The target is the uncharacterized protein MJ0448 from Methanocaldococcus jannaschii.

Target sequence: MIKILVDNTAYKKFFAQHGFSALIEINNKRILFDAGQNSITLRENLRLFNEKEGFDYIVLSHGHYDHCDGLKYVIENDLINGKVIAHKDAFLDKYAGNRYIGIDEEIKEYLLKKADLEIIEEPYKIDKDIIVSGYVPREYEYEMEEFQCIKDGKRVKDEVNDDMFLIAKGILITGCSHSGIINVVEYGKKLSEIKGVLGGFHLVGVSDNYLNRIVDYFKSQDFWIMPMHCTGFKALTKLSQLNNFVYGHVGKIIGI

Starting nanobody, numbered sequentially: QVQLVESGGGMVQPGGSLRLSCAASGFYFNEYRMSWVRRAPGKGPEWVSMISISANGYSYADSVEGRFTISRDNAKNTLYLQMNSLKPEDTALYYCARDLAWIESGWDYWGQGTQVTVSS

Here is the predicted structure of the unmutated complex.
């Protein structure tokens, strides 16, 4: 079962916020994929789902604050029962232009010093039905915003090598797809059969040519899509016309 | 209700200093990133500075870096902007804003603003 905990759109009683988080429950494992932007939204949406138990795994899709800073709630309430899985670059100081967009420094310090942190680059199996991608190869051309990070005291281009996805029983879950959504999906196909793709496709602000290519790509696929978060309204209006489109929001439950 | 009340503006000569404050109420202040945003005469809003929830991450627009310092006191629900080496181009209405999104100008609540005027 997959529950959407944080997204820019919410249905009925749930709270919306810029960010992403999903709860995955399969094979007696509770996995938190991202945590959204703050404690309040994550706490209240978990309460509204009647979810009170801790997590056996936490997976960070990448090191941006709108995916990680909800971990303040998880940490302060002792809800980490096992491992935190991330790429090492998730913990870099990250910028969009001059604006800091990385993980909050106190959360980052806790994760690096106190958590049972599993740093990965290669695919990581949690069990037979659950795989975390690790680094996503950039084999297909894509458009990405100009991000920056600090490495060895220097401000350099951030290619967001920490962008990762999770597959649970053929359902691909992505945070923002900063590797490019086609690269995400095509690498996912090498790791598992794909039945559906959900999360942020990061199509806000992309060129019309690139957006049309993405629409054509998904039109030819035999799996459903649930684009959310950073996908953007213009992209959603086009993708929603596809036969395999599913409307996504906080409060959504996906059976698996 | 969310309220943000700015203060500390005024008139100052070039090279002078001012300290702006923003009193926050009606929300969990320590759960939100906060920004200063300014509007110069005849111009749209310009982002000035941002500070993280723990107050250890901050960033500045190029036009103010090295001259302005953002800070917050989470125990007092207060945001600050120390403005040094002020220039005539810093003349603007300064707003305290609750910051939600970096991609789409995501300030959902604003104060009334405090006027800063830098002139001879």
């Amino acid at each position: 079962m997959i529950k959407i905990l944080v997204d820019n759109t919410a249905y009925k009683k749930f709270f919306a916020q810029h960010g992403f988080s999903a709860l995955i429950e399969i094979n007696n494992k509770r996995i938190l994929f991202d945590a959204g932007q703050n404690s309040i939204t994550l706490r209240e949406n978990l309460r509204l789902f009647n979810e009170k138990e801790g997590f056996d795994y936490i997976v960070l899709s990448h090191g941006h604050y709108d995916h990680c800073d909800g971990l303040k709630y998880v940490i302060e309430n002792d809800l980490i029962n096992g491992k935190v899985i991330a790429h090492k670059d998730a913990f870099l100081d990250k910028y969009a232009g001059n604006r800091y967009i990385g993980i909050d420094e106190e959360i980052k310090e806790y994760l690096l010093k106190k958590a049972d942190l599993e740093i990965i680059e290669e695919p990581y199996k949690i069990d037979k039905d659950i795989i975390v991608s690790g680094y996503v190869p950039r084999e297909y051309e894509y458009e990405m915003e100009e991000f920056q990070c600090i490495k060895d005291g220097k401000r350099v281009k951030d290619e967001v090598n920490d962008d990762m996805f999770l597959i649970a029983k053929g359902i691909l879950i992505t945070g923002c797809s900063h590797s490019g959504i086609i690269n995400v999906v095509e690498y996912g196909k090498k790791l598992s059969e794909i039945k559906g793709v959900l999360g942020g496709f990061h199509l806000v602000g992309v060129s019309d040519n690139y957006l049309n290519r993405i629409v054509d790509y998904f039109k030819s696929q035999d799996f459903w899509i649930m684009p959310m978060h950073c996908t953007g309204f213009k992209a959603l209006t086009k993708l929603s016309q596809l036969n395999n489109f599913v409307y996504g929001h906080v409060g959504k439950i996906i059976g698996i | 209700q969310v309220q943000l009340v700015e203060s500390g503006g005024g008139m100052v000569q070039p090279g002078g200093s001012l300290r702006l404050s923003c009193a926050a109420s009606g929300f969990y202040f320590n759960e939100y990133r906060m920004s200063w945003v300014r509007r110069a005469p005849g111009k749209g809003p310009e982002w000035v500075s941002m500070i993280s929830i723990s107050a250890n991450g901050y960033s500045y627009a190029d036009s103010v870096e090295g001259r302005f310092t953002i800070s917050r006191d989470n125990a007092k629900n207060t945001l600050y902007l120390q403005m040094n080496s002020l220039k005539p181009e810093d003349t603007a209405l300064y707003y305290c804003a609750r910051d939600l999104a970096w991609i789409e100008s995501g300030w959902d609540y604003w104060g009334q603003g405090t006027q800063v005027t830098v002139s001879s």

Every structure described here, and every gain, loss or tie in binding, is computed rather than measured.

## Step 1: I103A

The I103A variant's predicted affinity stays about level with that of the start, which remains the working design. In the binder's CDR3, Ile103 only grazes target His18, Glu145, His202 and Val204, and alanine makes no lasting contact. The isoleucine side chain probably contributes little.

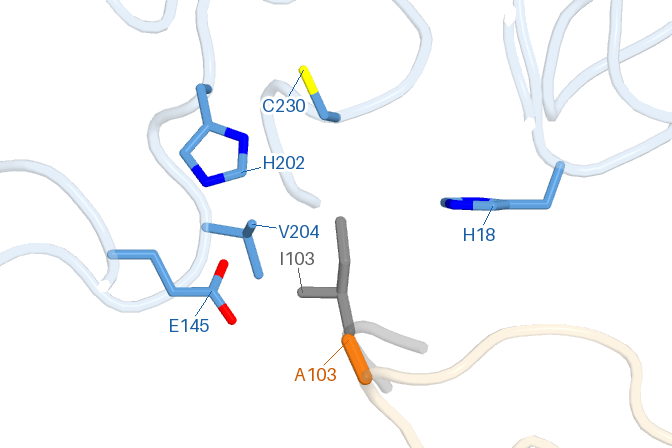
I103A near target His18, Glu145, His202 and Val204, with the old side chain gray, the new one orange and target residues blue. Dashes in these pictures mark polar contacts in a single prediction; only those that persist from model to model count as bonds in the text.

## Step 2: I103N

In modelled binding, the I103N variant is essentially unchanged, and it is not kept. Asparagine brushes target His18 and Glu145 without forming a hydrogen bond, so polarity alone seems to add nothing here.

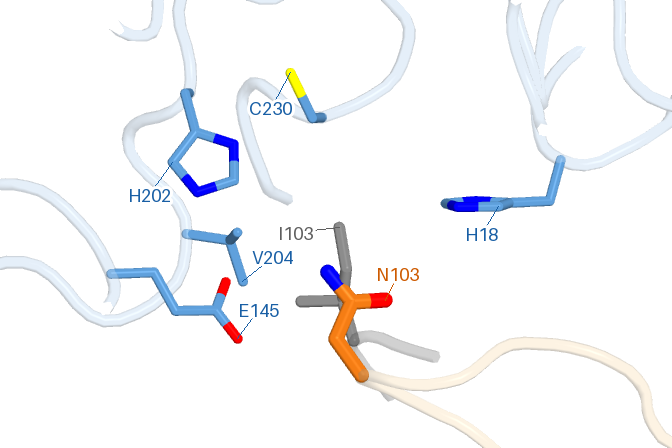
I103N beside target His18, Glu145, His202 and Val204.

## Step 3: N30W

Introduced into CDR1, N30W is a large predicted setback and is discarded. Binder Asn30 hydrogen-bonds through its backbone to target Lys72, whereas the tryptophan variant cannot be placed reliably on the target. A backbone contact still needs room for the attached side chain, and the indole may be too bulky.

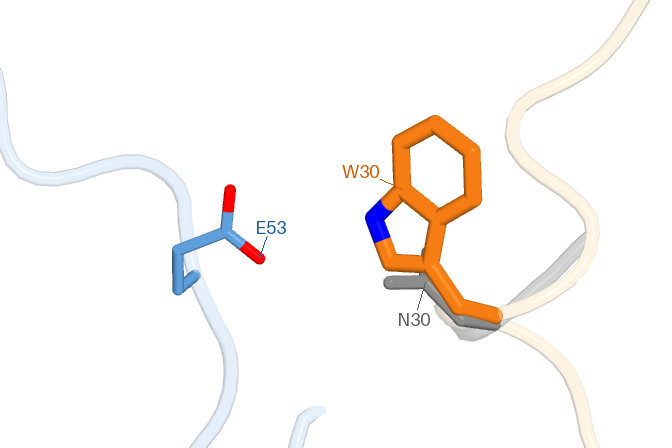
N30W with target Glu53, the previous binder superposed on the new pose.

## Step 4: I103H

The I103H variant's predicted affinity rises, making it the working design. Histidine only skims target Glu145, and binder Arg33 loses its salt bridge to target Asp69. An imidazole can donate a hydrogen bond to a carboxylate, but the contacts at this step do not explain the gain.

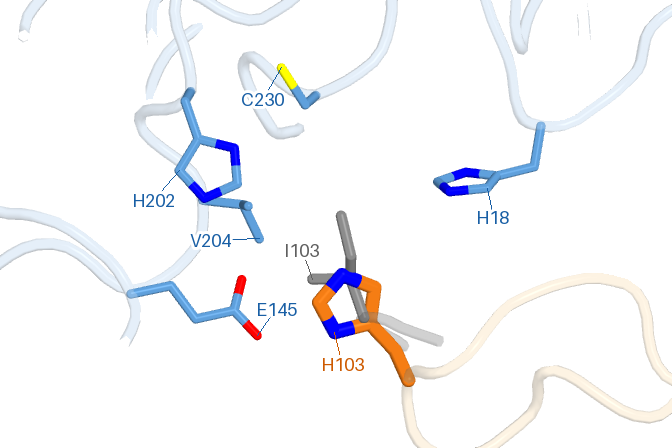
I103H near target His18, Glu145, His202 and Val204.

## Step 5: A55Q/N56Y/G57A

In computed binding, the A55Q/N56Y/G57A variant is severely impaired, and it is dropped. Of these CDR2 residues, only Asn56 has a steady contact beforehand, resting against target Glu105. Afterwards, no dependable binding mode emerges. Enlarging all three residues may crowd the turn, though no single edit can be blamed.

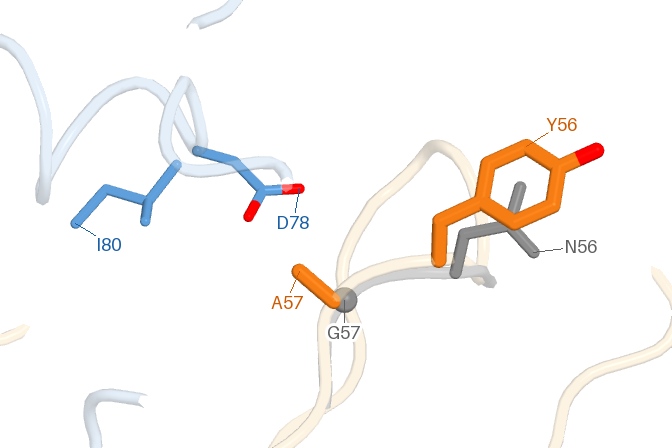
N56Y and G57A with target Asp78 and Ile80, the previous binder superposed on the new pose.

## Step 6: E31M

In CDR1, E31M is a major setback for predicted binding and is rejected. Binder Glu31 hydrogen-bonds to the backbone and side chain of target Ser39, lies against Ile40 and forms a salt bridge with Lys72. With methionine, the binder's placement becomes uncertain, probably because a neutral thioether cannot replace the carboxylate's polar bonds.

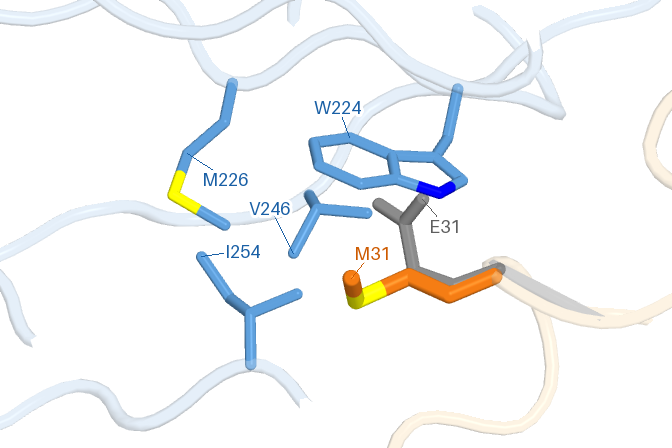
E31M with target Trp224, Met226, Val246 and Ile254, the previous binder superposed on the new pose.

## Step 7: S54Y/L100E

The S54Y/L100E variant's affinity is expected to sink below the working design's, so neither edit is kept. Binder Ser54 in CDR2 bonds to target Asp104 through both backbone and hydroxyl, while binder Leu100 in CDR3 makes backbone hydrogen bonds to target Gln37 and Tyr65. The variant yields no trustworthy complex. Tyrosine may not fit where serine does, or the new charge may be unwelcome, but this pair cannot separate the two.

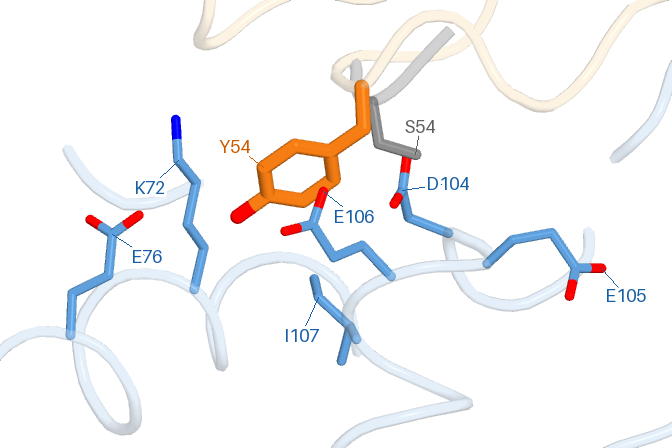
S54Y near target Asp104, Glu105, Glu106 and Ile107.

## Step 8: N30D/A55G/A101T

Modelled binding improves in the N30D/A55G/A101T variant, and all three edits carry forward. Binder Asp30 keeps the backbone bond to target Lys72 and adds a salt bridge to it, supplying charge with little change in size. Binder Thr101 preserves alanine's contacts with target His18 and Arg99 and adds a hydrogen bond to His18. Binder position 55 has no steady contact before or after. Either new bond could help, but the credit belongs to the set.

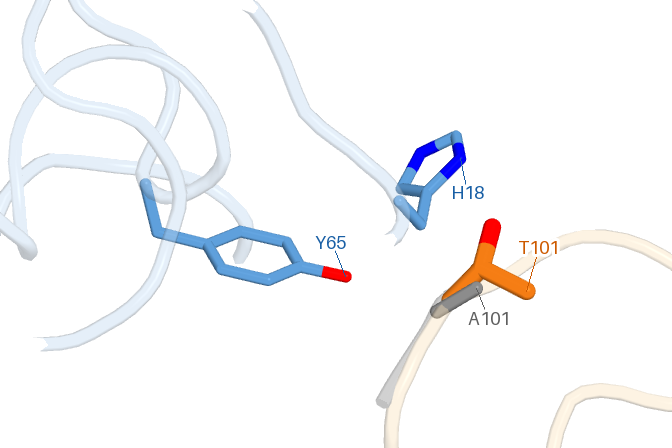
A101T with target His18 and Tyr65.

## Step 9: N56G

Introduced into CDR2, N56G is a predicted improvement and joins the working design. Asparagine leans on target Glu105, which glycine hardly reaches. Elsewhere, binder Ser59 settles against target Arg99, and binder Thr101 loses its hydrogen bond to target His18. These contacts offer no clear explanation, although glycine's backbone freedom may relax the turn.

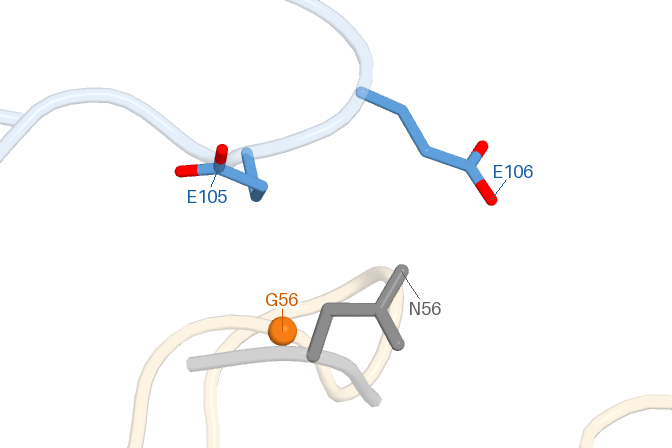
N56G beside target Glu105 and Glu106.

## Step 10: L100Q

The L100Q variant's computed affinity stays roughly level, so the working design keeps leucine. Both residues make the same backbone hydrogen bonds to target Gln37 and Tyr65. This CDR3 position appears to work mainly through its main chain, which would explain why the swap matters so little.

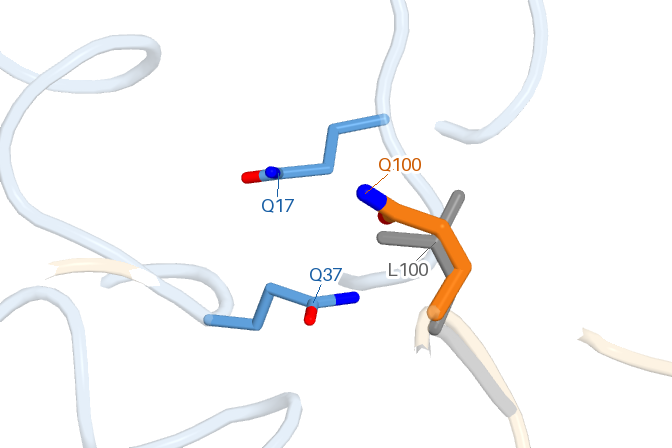
L100Q near target Gln17 and Gln37.

## Step 11: G57N

In predicted binding, the G57N variant is improved, and it becomes the working design. Binder Gly57 scarcely meets target Tyr100. Asparagine nestles against target Tyr100 and Glu105 and hydrogen-bonds to both, including the Glu105 backbone. An amide can both donate and accept hydrogen bonds, which likely suits this polar patch.

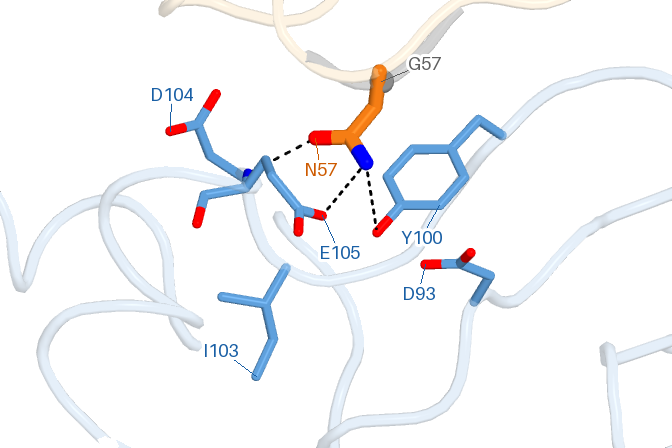
G57N among target Asp93, Tyr100, Asp104 and Glu105.

## Step 12: Y32V

Placed in CDR1, Y32V is a setback for modelled binding and is not retained. The binder's Tyr32 lies against target Ile40, and valine, apparently too short to cover this hydrophobic side chain, loses the contact. A hydrogen bond that the working design now shows between binder His103 and target Glu145 also disappears.

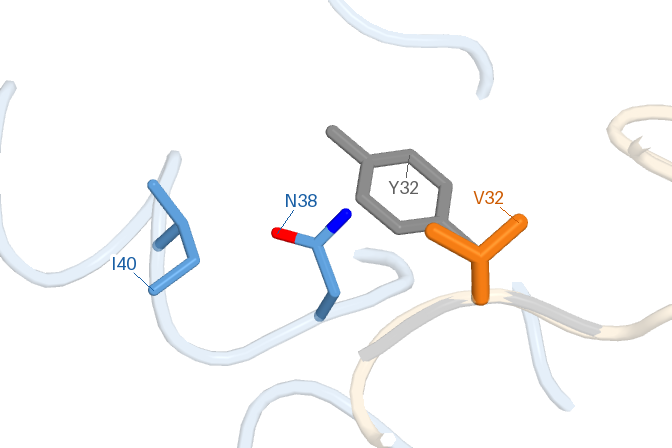
Y32V beside target Asn38 and Ile40.

## Step 13: S59D

The S59D variant's predicted affinity falls below the working design's, so serine stays. In CDR2, Ser59 hydrogen-bonds to the backbone of target Asn98 and Tyr100. Aspartate bonds to the backbone of target Arg99 and Tyr100 instead and touches Tyr95, while CDR3 loses contacts with target Phe147 and Glu145. Unlike a hydroxyl, a carboxylate cannot donate a hydrogen bond, and accommodating it may shift the binder.

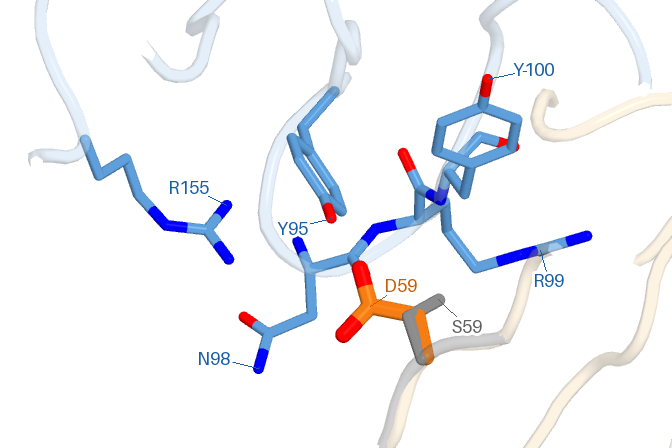
S59D with target Tyr95, Asn98, Arg99 and Tyr100.

## Step 14: M50Y

Computed binding is impaired in the M50Y variant, which is set aside. In CDR2, Met50 rests on target Tyr100, and tyrosine reaches target Arg99 as well. However, binder Trp47 and Ser59 lose their packing against Arg99, and binder Arg33 trades its bond to the target's Tyr100 backbone for bonds to Gln37. The rigid ring seems to gain contact at its neighbours' expense.

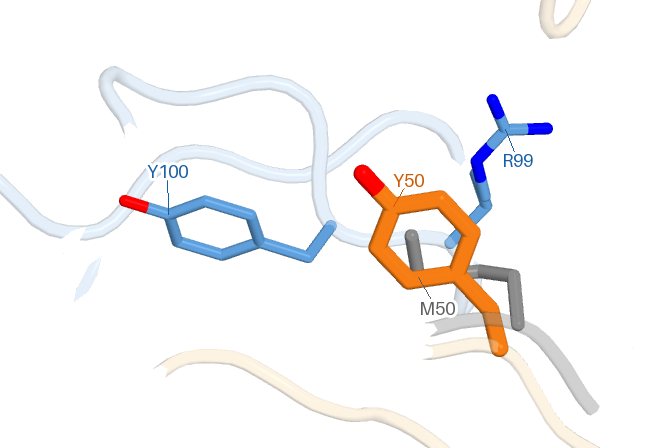
M50Y next to target Arg99 and Tyr100.

## Step 15: E31I

Introduced into the working design, E31I is a large predicted setback and is discarded. Binder Glu31 by now engages target Asn38 as well as Ser39, Ile40 and Lys72, whereas the isoleucine variant finds no convincing placement. As with methionine, the likely cause is that a hydrophobic side chain cannot supply the carboxylate's hydrogen bonds and salt bridge.

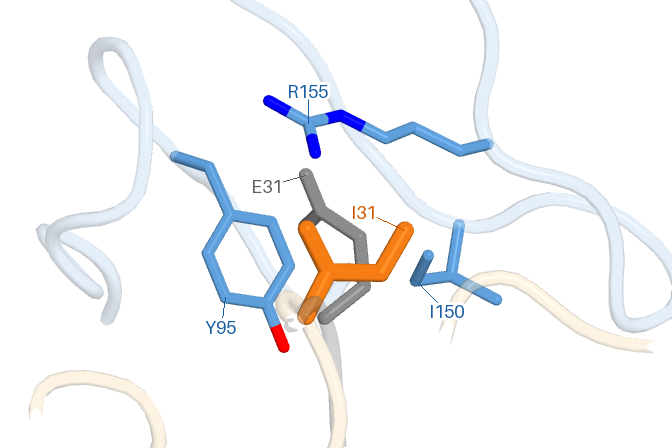
E31I with target Tyr95, Ile150 and Arg155, the previous binder superposed on the new pose.

## The resulting design

The best design overall carries N30D/A55G/N56G/G57N/A101T/I103H and is predicted to bind far better than the start, with a confidently modelled interface.

Final sequence: QVQLVESGGGMVQPGGSLRLSCAASGFYFDEYRMSWVRRAPGKGPEWVSMISISGGNYSYADSVEGRFTISRDNAKNTLYLQMNSLKPEDTALYYCARDLTWHESGWDYWGQGTQVTVSS

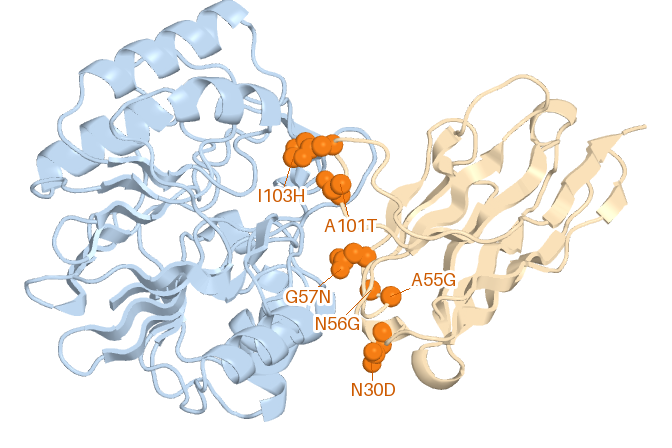
The final complex, with the target pale blue, the binder pale orange and side chains that differ from the start as orange spheres.

## What this target wants from a binder

In CDR1, the predictions favor glutamate at position 31, facing target Ser39 and Lys72, and tyrosine over valine at 32, against target Ile40. Binder Asp30 also pairs with Lys72, though its benefit is seen only together with Gly55 and Thr101.

In CDR2, they favor flexible methionine at 50, glycine at 56, an amide at 57 to meet target Tyr100 and Glu105, and a small hydroxyl at 59 to bond with the target's backbone. Binder Ser52 and Ser54 supply hydrogen bonds to target Asp104.

In CDR3, they favor histidine at 103 near target Glu145, while position 100 accepts leucine or glutamine. Binder Trp102 contacts a broad patch including target Tyr65, Ile101 and Phe147, and binder Arg33, Trp47, Tyr60 and Asp62 line the target's Asn98 to Tyr100 loop. These binder residues are never edited, so their importance is inferred from structure alone.

The predictions disfavor hydrophobic replacements for binder Glu31, bulky aromatics at 30 or 50, an acid at 59, enlarging 55 to 57 together, and combining Tyr54 with Glu100.